The target was a DUF3562 domain-containing protein from Cupriavidus.

Target sequence: MKHDSDEGRELEIRNVLINKWDPIGIKDVPEARDEYDSYIPAILELIERGADLDVLSSYLVWVEAERIGLPVRLAIAKEVANELLTHNRSH

Starting nanobody, numbered sequentially along the chain: QVQLQESGGGLVQPGGSLRLSCAASGSSSTIVFMGWYRQAPGKQRELVAAIFVLGVGEYADSVKGRFTISRDNAKNTVYLQMNSLKPEDTAVYYCTAIELLSPSNYWGQGTQVTVSS

Predicted complex (target, then binder):
């Protein structure tokens, strides 16, 4: 397989999740940089299947509410989803 | 308001299979998420499996490889195929659904799954 952007896409997504989304508040904890890694495969698959802003935002708020158990932050989820789509969707 | 109707629970021997179904009605927008949680006596409710409108599925570690979630978007119906059942899978299984951009889940009444000799 030859896709030199795959590792770059995963790192880019990790950085956005840590620096922009960060619902748990762990961006300043170096040992926790992989805290959100389990969500990266689903995010990549949603993008590859053509998720729009609303669908990807819905995934992020679902994770906040149902996987992590925190209050939903829809406005932040939309900003994060938009950044993820801008950097990772080829159009 | 979304209403969820579950079916397919029951009593089964270890190693057996069951197929759960859950139909959603009354939605005013796209149901973006459908899934299953379960709760055994004395335990907290836990995610079993969920599936997005685009077919992206997630599973609890304890059921990976044994359970398969699928969805019929035309019917707003989610299915849980449960194979290689173990006594530890005994629980009430609850269907859930989330409408697009909604912070709140809708929940079914639950269906009992009992895995026993």
């Amino acid at each position: 397989m030859k896709h030199d952007s795959d590792e770059g896409r995963e790192l880019e997504i990790r950085n956005v999740l840590i620096n922009k989304w960060d619902p748990i508040g762990i961006k300043d904890v170096p040992e926790a940089r992989d805290e959100y890694d389990s969500y990266i495969p689903a995010i990549l698959e949603l993008i590859e299947r053509g998720a729009d802003l609303d669908v990807l935002s819905s995934y992020l708020v679902w994770v906040e509410a149902e996987r992590i158990g925190l209050p939903v932050r829809l406005a932040i989820a939309k900003e994060v989803a938009n950044e993820l789509l801008t950097h990772n969707r080829s159009h | 308001q979304v209403q969820l109707q579950e079916s397919g629970g029951g009593l089964v021997q270890p190693g057996g299979s069951l197929r759960l179904s859950c139909a959603a009605s009354g939605s005013s927008s796209t149901i973006v998420f459908m899934g299953w949680y379960r709760q055994a006596p004395g335990k907290q409710r836990e995610l079993v499996a969920a599936i997005f409108v685009l077919g992206v599925g997630e599973y609890a570690d304890s059921v990976k490889g044994r359970f398969t979630i699928s969805r019929d978007n035309a019917k707003n119906t989610v299915y849980l195929q449960m194979n290689s059942l173990k006594p530890e899978d005994t629980a009430v299984y609850y269907c859930t659904a989330i409408e697009l951009l909604s912070p709140s889940n809708y929940w079914g009444q639950g269906t009992q799954v009992t895995v026993s000799s």

All structures here were modelled rather than measured, so every effect on binding is a prediction.

The first mutant, Leu54Trp with Gly55Ser and Asn105Asp, was predicted to be very unfavorable for binding. In the starting template, CDR2 residue Leu54 lay against target Arg49 and Ala51, its backbone hydrogen-bonded to Arg49. CDR3 residue Asn105 touched target Glu66, which an aspartate might repel. The mutant had no reliable pose in which to check this.

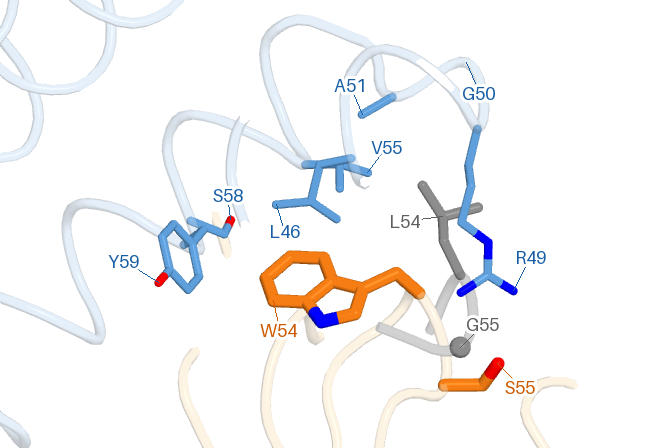
Leu54Trp and Gly55Ser near target Arg49 and Ala51, with old side chains gray, new ones orange and target residues blue. The close-ups each come from a single predicted structure, whose polar contacts are dashed; the text counts only contacts that most of the models share.

With Leu54Met, Glu58Leu and Pro103Tyr, predicted binding weakened sharply. Glu58, in CDR2, had made a salt bridge to target Arg67 and a hydrogen bond to target Tyr59, neither available to a leucine side chain. Pro103 had rested on target Val72. No convincing complex emerged, and the three effects could not be separated.

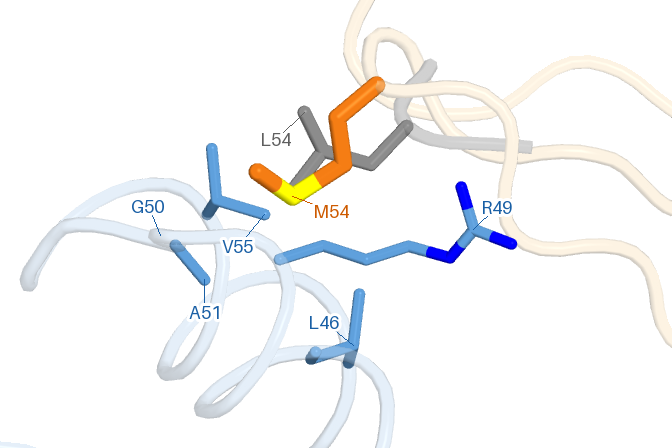
Leu54Met near target Leu46, Arg49 and Ala51.

Next came Phe33Asp alone, and the computed verdict was a large loss. This CDR1 ring had leaned on target Tyr59 and Trp62. The mutant could not be placed with confidence, probably because burying a charge against aromatic rings costs hydration and returns little.

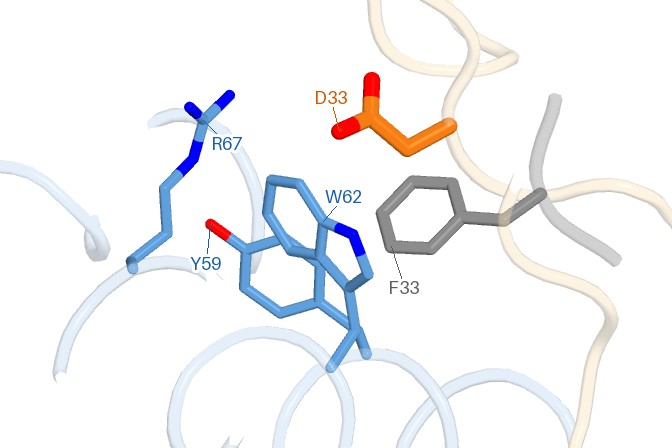
Phe33Asp beside target Tyr59 and Trp62.

As a variant of the template, Gly55Ala with Leu101Ala was a much weaker predicted binder. Gly55 had only grazed target Arg49, whereas Leu101, in CDR3, met target Asp54 and Lys78 and hydrogen-bonded through its backbone to target Ser58. Shortening the leucine may have removed useful packing, though the pose was too uncertain to tell.

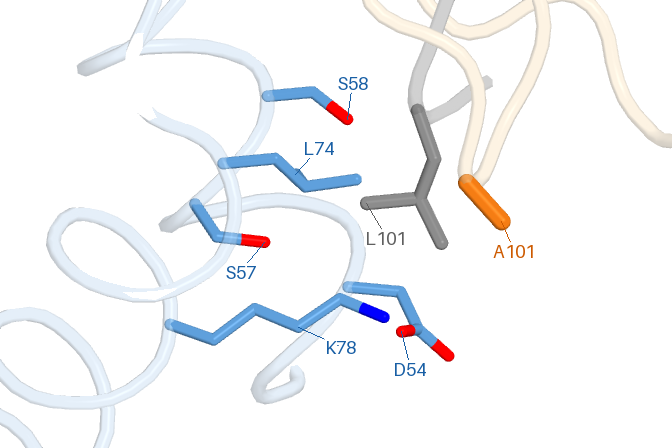
Leu101Ala near target Asp54, Ser58 and Lys78.

Applied to the template, Phe52Asn, Glu58Ile and Asn105Met strongly disfavored modelled binding. Phe52, in CDR2, had covered target Leu46 and Tyr59. The swaps removed that ring along with the charge that paired with target Arg67, and left no dependable binding mode.

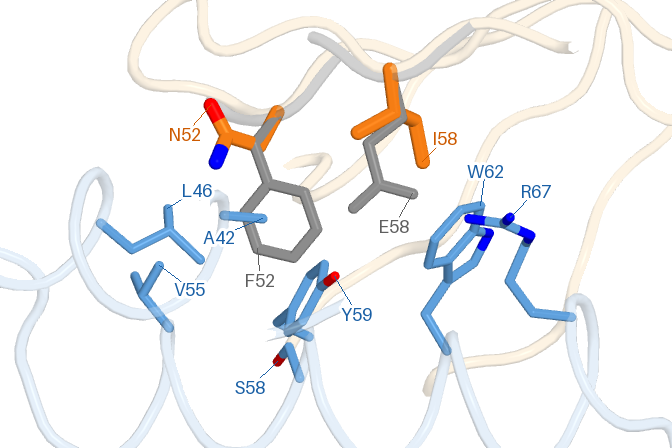
Glu58Ile and Phe52Asn, laid onto the template's pose, near target Leu46, Tyr59 and Arg67.

The mutant Phe33Ile was classed as affinity-enhancing in the prediction, and became the template. Isoleucine kept the contact with target Trp62 but gave up Tyr59, while binder Asn105 went from touching target Glu66 to hydrogen-bonding with it. A smaller, still nonpolar side chain may have let the nanobody seat itself better.

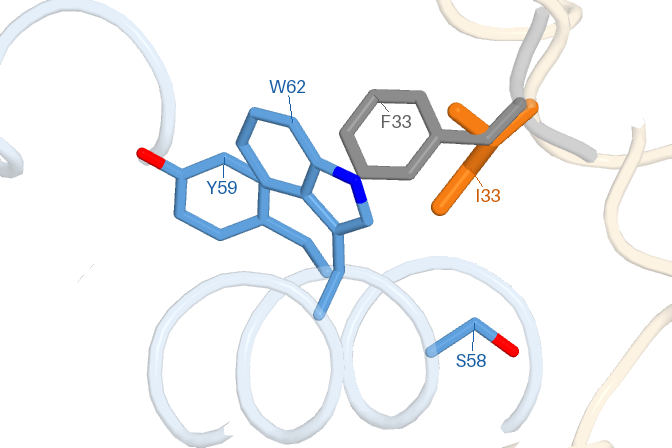
Phe33Ile near target Tyr59 and Trp62.

Ala50Pro with Leu101Thr was highly unfavorable for predicted binding. Proline touched target Trp62 as alanine had, but Thr101 held none of the leucine's contacts with target Asp54, Ser58 and Lys78. Binder Val32 and Glu58 also lost packing. Either the shorter side chain at 101 or proline's constraint on the CDR2 backbone could have been responsible.

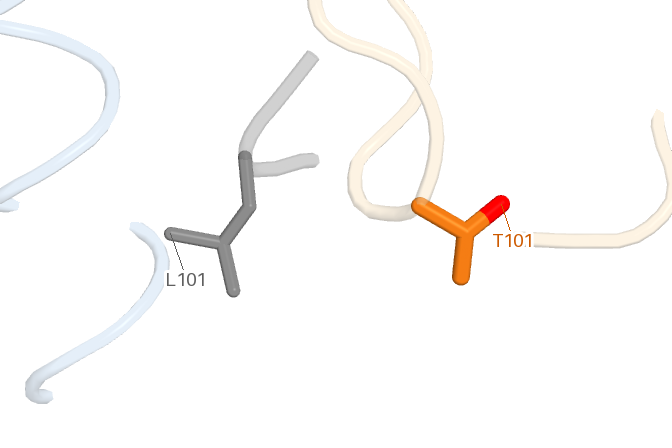
Leu101Thr, with the old binder laid onto the new pose and no target residue close enough to draw.

With Val56Thr, modelled binding weakened. This CDR2 valine had sat against target Ala42, Glu45 and Leu46, and threonine retained only the first two. The side chains have nearly the same shape, so the result suggested that this patch preferred a methyl group to a hydroxyl.

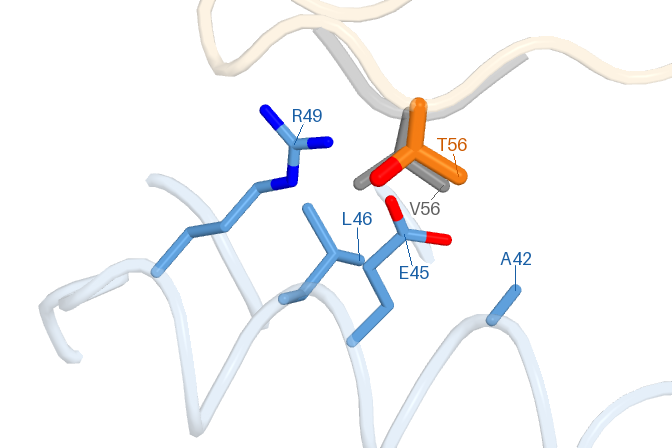
Val56Thr near target Ala42, Glu45 and Leu46.

For Val32His, Phe52Ile and Glu58Lys, the predicted verdict was a heavy loss. Val32 had contacted target Val55 and Ser58, and Phe52 by now lay on target Tyr59 and Trp62. No trustworthy pose was found. A positive lysine facing target Arg67 was one plausible cause.

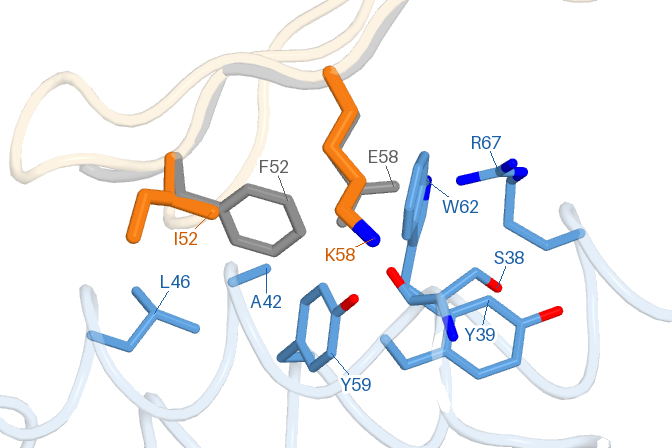
Glu58Lys and Phe52Ile, laid onto the template's pose, near target Tyr59, Trp62 and Arg67.

The mutant carrying Val32Tyr and Glu58Phe was expected to bind far more weakly than the template. Tyr32 traded target Ser58 for Asp54. Phe58 still lay against target Ala42, Tyr59 and Trp62, but without the hydrogen bond or salt bridge, and binder Val56, Leu100 and Leu101 each shed packing. Extra aromatic surface apparently did not make up for these losses.

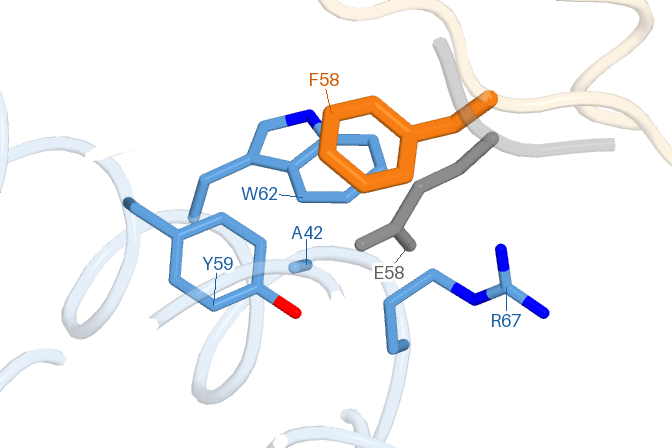
Glu58Phe among target Ala42, Tyr59, Trp62 and Arg67.

Together, Phe52Thr, Ile98Phe and Asn105Thr favored predicted binding, and all three entered the template. Thr52 touched target Leu46 in place of Tyr59 and Trp62, while binder Ile33 picked up Tyr59. In CDR3, Phe98 reached beyond target Trp62 to Ser58 and Val61, and Thr105 added packing to the hydrogen bond with target Glu66. These gains seemed to outweigh packing lost at binder Val32, Glu58 and Pro103, though no single swap could be credited.

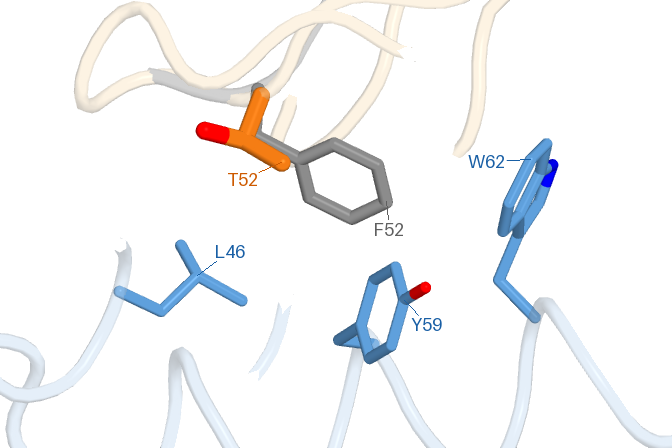
Phe52Thr near target Leu46, Tyr59 and Trp62.

Ile33Leu with Val53Arg was classed as strongly affinity-reducing in the model. Ile33 had fitted against target Tyr59 and Trp62, and Val53, in CDR2, against target Val55. Altered branching or a long charged side chain could have disturbed these nonpolar contacts, but the mutant's placement was unreliable.

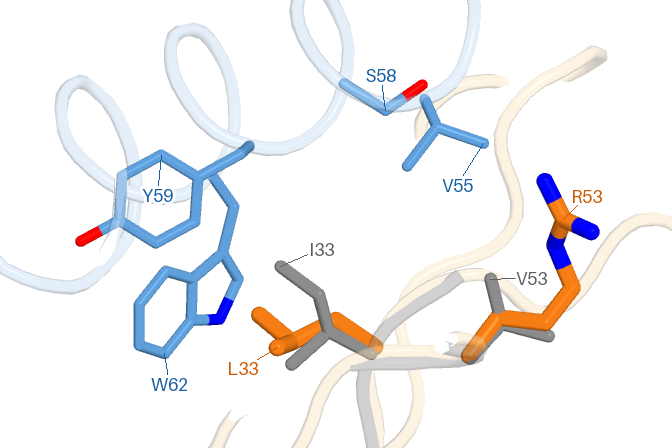
Ile33Leu and Val53Arg, laid onto the template's pose, near target Val55, Tyr59 and Trp62.

The combination of Ala50Ile, Val53Tyr and Glu58Arg was predicted to be very unfavorable. It enlarged two small side chains that had touched target Trp62 and Val55, and reversed the charge opposite target Arg67. Crowding and repulsion were both possible, with no credible pose to distinguish them.

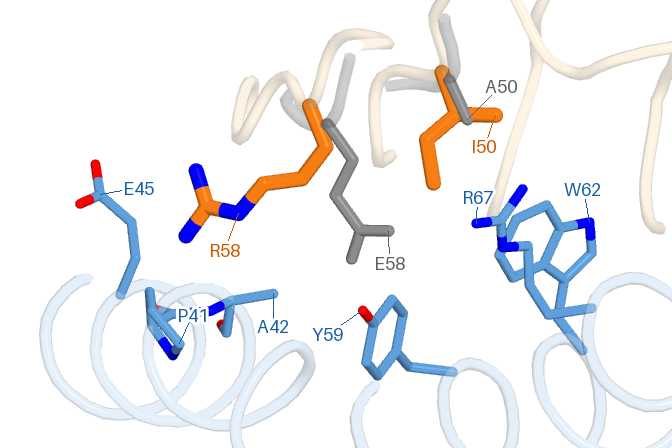
Glu58Arg and Ala50Ile near target Tyr59, Trp62 and Arg67.

With Ile33Val, Leu100His and Thr105Tyr, computed binding fell steeply. Val33 kept target Trp62 but lost Tyr59. His100 left target Asp54 and hydrogen-bonded to target Ser58, while Tyr105 moved its hydrogen bond from target Glu66 to Trp62. The contacts did not readily explain so large a drop, and new hydrogen bonds were evidently no guarantee of a gain.

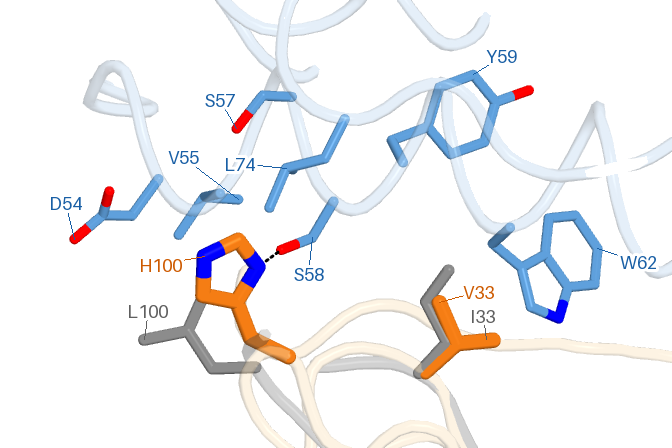
Leu100His and Ile33Val near target Asp54, Ser58, Tyr59 and Trp62.

The modelled verdict on Val32Gln, Ala50Val and Val56Trp was a large loss. Each larger side chain kept its predecessor's partners, and Gln32 added target Val55, as binder Leu100 added target Leu74. However, binder Ile33, Val53 and Leu54 lost target Tyr59, Val55 and Leu46, respectively. The added bulk may have pushed neighboring residues off the surface.

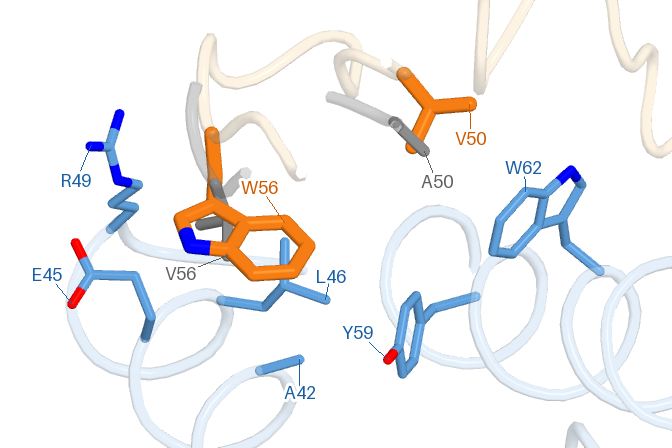
Val56Trp and Ala50Val near target Ala42, Glu45, Leu46 and Trp62.

Ile33Leu, Leu100Phe and Pro103Arg made a much weaker predicted binder. Leu100 had rested on target Asp54, while Pro103 only brushed target Ala65 and Val72. Removing proline might have loosened CDR3, but the pose was uncertain. Leu33 had again appeared alongside other swaps, so its own effect remained unknown.

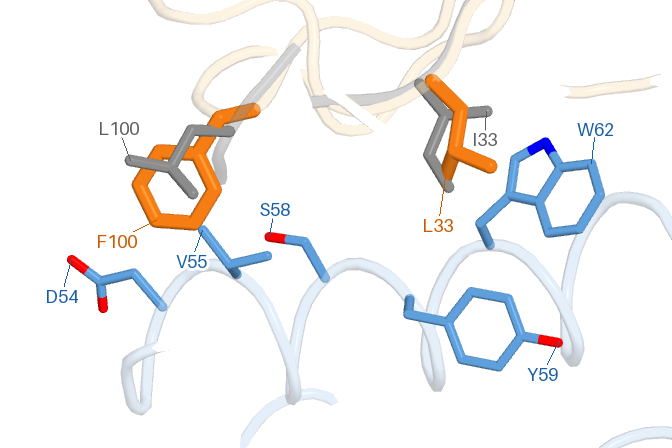
Leu100Phe and Ile33Leu near target Asp54, Tyr59 and Trp62.

Applied to the template, Glu58Gln with Leu101Ile disfavored computed binding. Glutamine preserved the packing on target Ala42 and Tyr59 and the hydrogen bond to Tyr59, but lost the salt bridge to target Arg67. Leu101 had only skimmed the target in this template, and isoleucine made no lasting contact. The result hinted that the charge mattered, although that swap was not isolated.

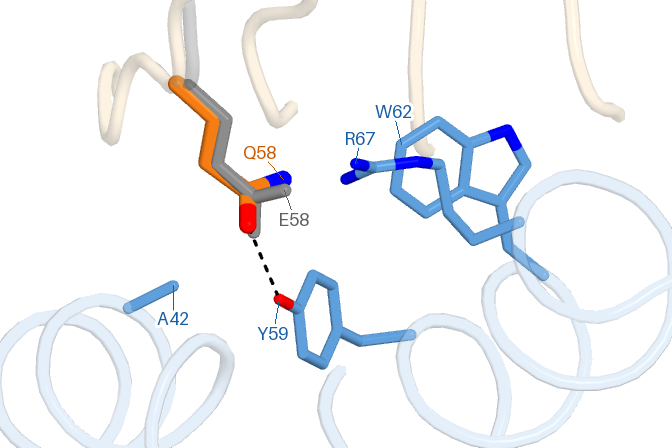
Glu58Gln near target Ala42, Tyr59 and Arg67.

The mutant Gly55Ser with Phe98Asn was predicted to be affinity-enhancing, and both swaps were carried forward. Ser55 lost glycine's backbone hydrogen bond to target Arg49, and binder Val56 also left that arginine. Asn98 kept target Trp62 but released Ser58 and Val61, while binder Pro103 regained target Val72. These mostly lost contacts did not explain the gain. They came with a second lesson: Ser55 had also been in the first mutant, so a poor combination need not rule out each of its swaps.

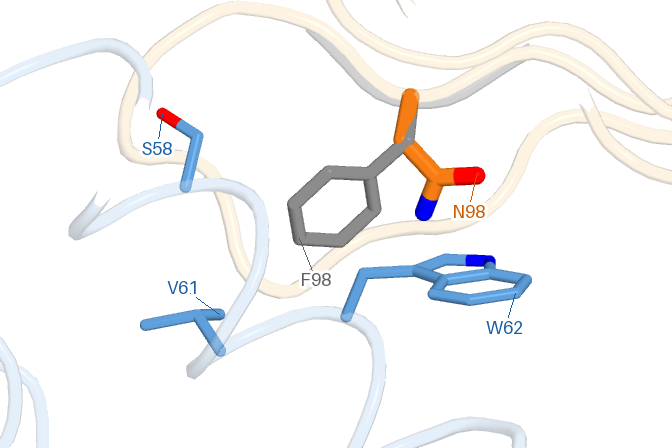
Phe98Asn near target Ser58, Val61 and Trp62.

Thr52Asn with Leu101Ile was markedly unfavorable for predicted binding. Asn52 still touched target Leu46. Ile101 retained target Asp54, Lys78 and the backbone hydrogen bond to Ser58, and added Leu74, while binder Val56 recovered target Arg49. Nothing in these contacts accounted for the loss.

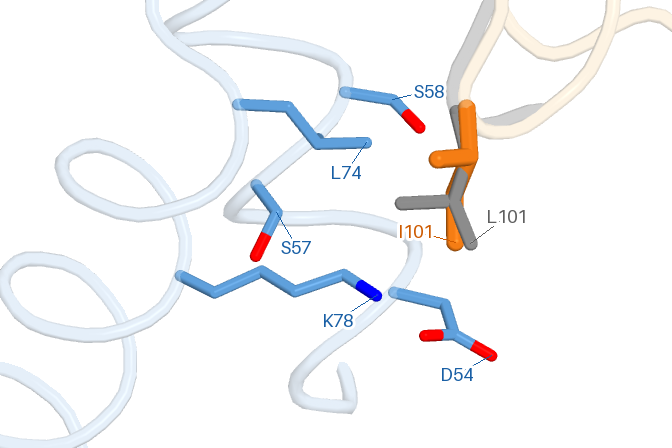
Leu101Ile near target Asp54, Ser58, Leu74 and Lys78.

The best design overall therefore carried Phe33Ile, Phe52Thr, Gly55Ser, Ile98Asn and Asn105Thr. It had a confidently modelled interface and was predicted to bind far better than the starting nanobody.

Final sequence: QVQLQESGGGLVQPGGSLRLSCAASGSSSTIVIMGWYRQAPGKQRELVAAITVLSVGEYADSVKGRFTISRDNAKNTVYLQMNSLKPEDTAVYYCTANELLSPSTYWGQGTQVTVSS

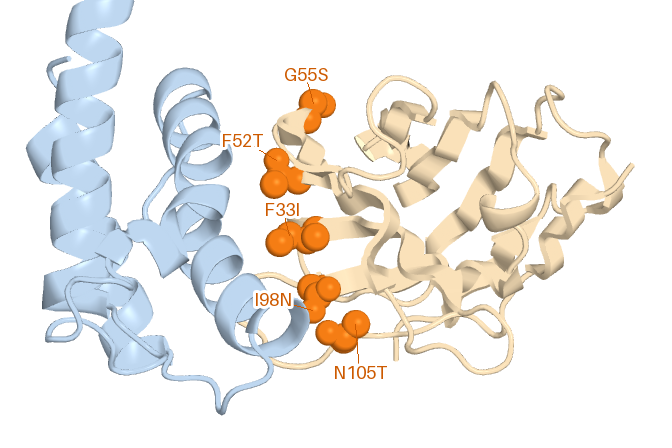
The whole final complex, with the target pale blue, the binder pale orange and side chains that differ from the start as orange spheres.

On this largely helical surface, the predictions favored modest nonpolar side chains supported by a few polar links. Target Trp62 was central, contacted by binder Ile33, Leu47, Ala50 and Asn98. The clearest preferences came from single swaps: isoleucine over phenylalanine or aspartate at binder position 33, and valine over threonine at position 56, facing target Ala42, Glu45 and Leu46.

Evidence from combined swaps was less direct. It favored keeping binder Glu58 for target Arg67 and Tyr59, and Leu101 for target Asp54, Ser58 and Lys78, since every mutant that replaced either fared worse. It also supported Leu54 against target Arg49, threonine at position 52 against target Leu46, and threonine at position 105 as a hydrogen-bond partner for target Glu66. The predictions argued against placing a charge at binder position 33, removing or reversing the charge at 58, or adding bulk at 32, 50, 53 and 56.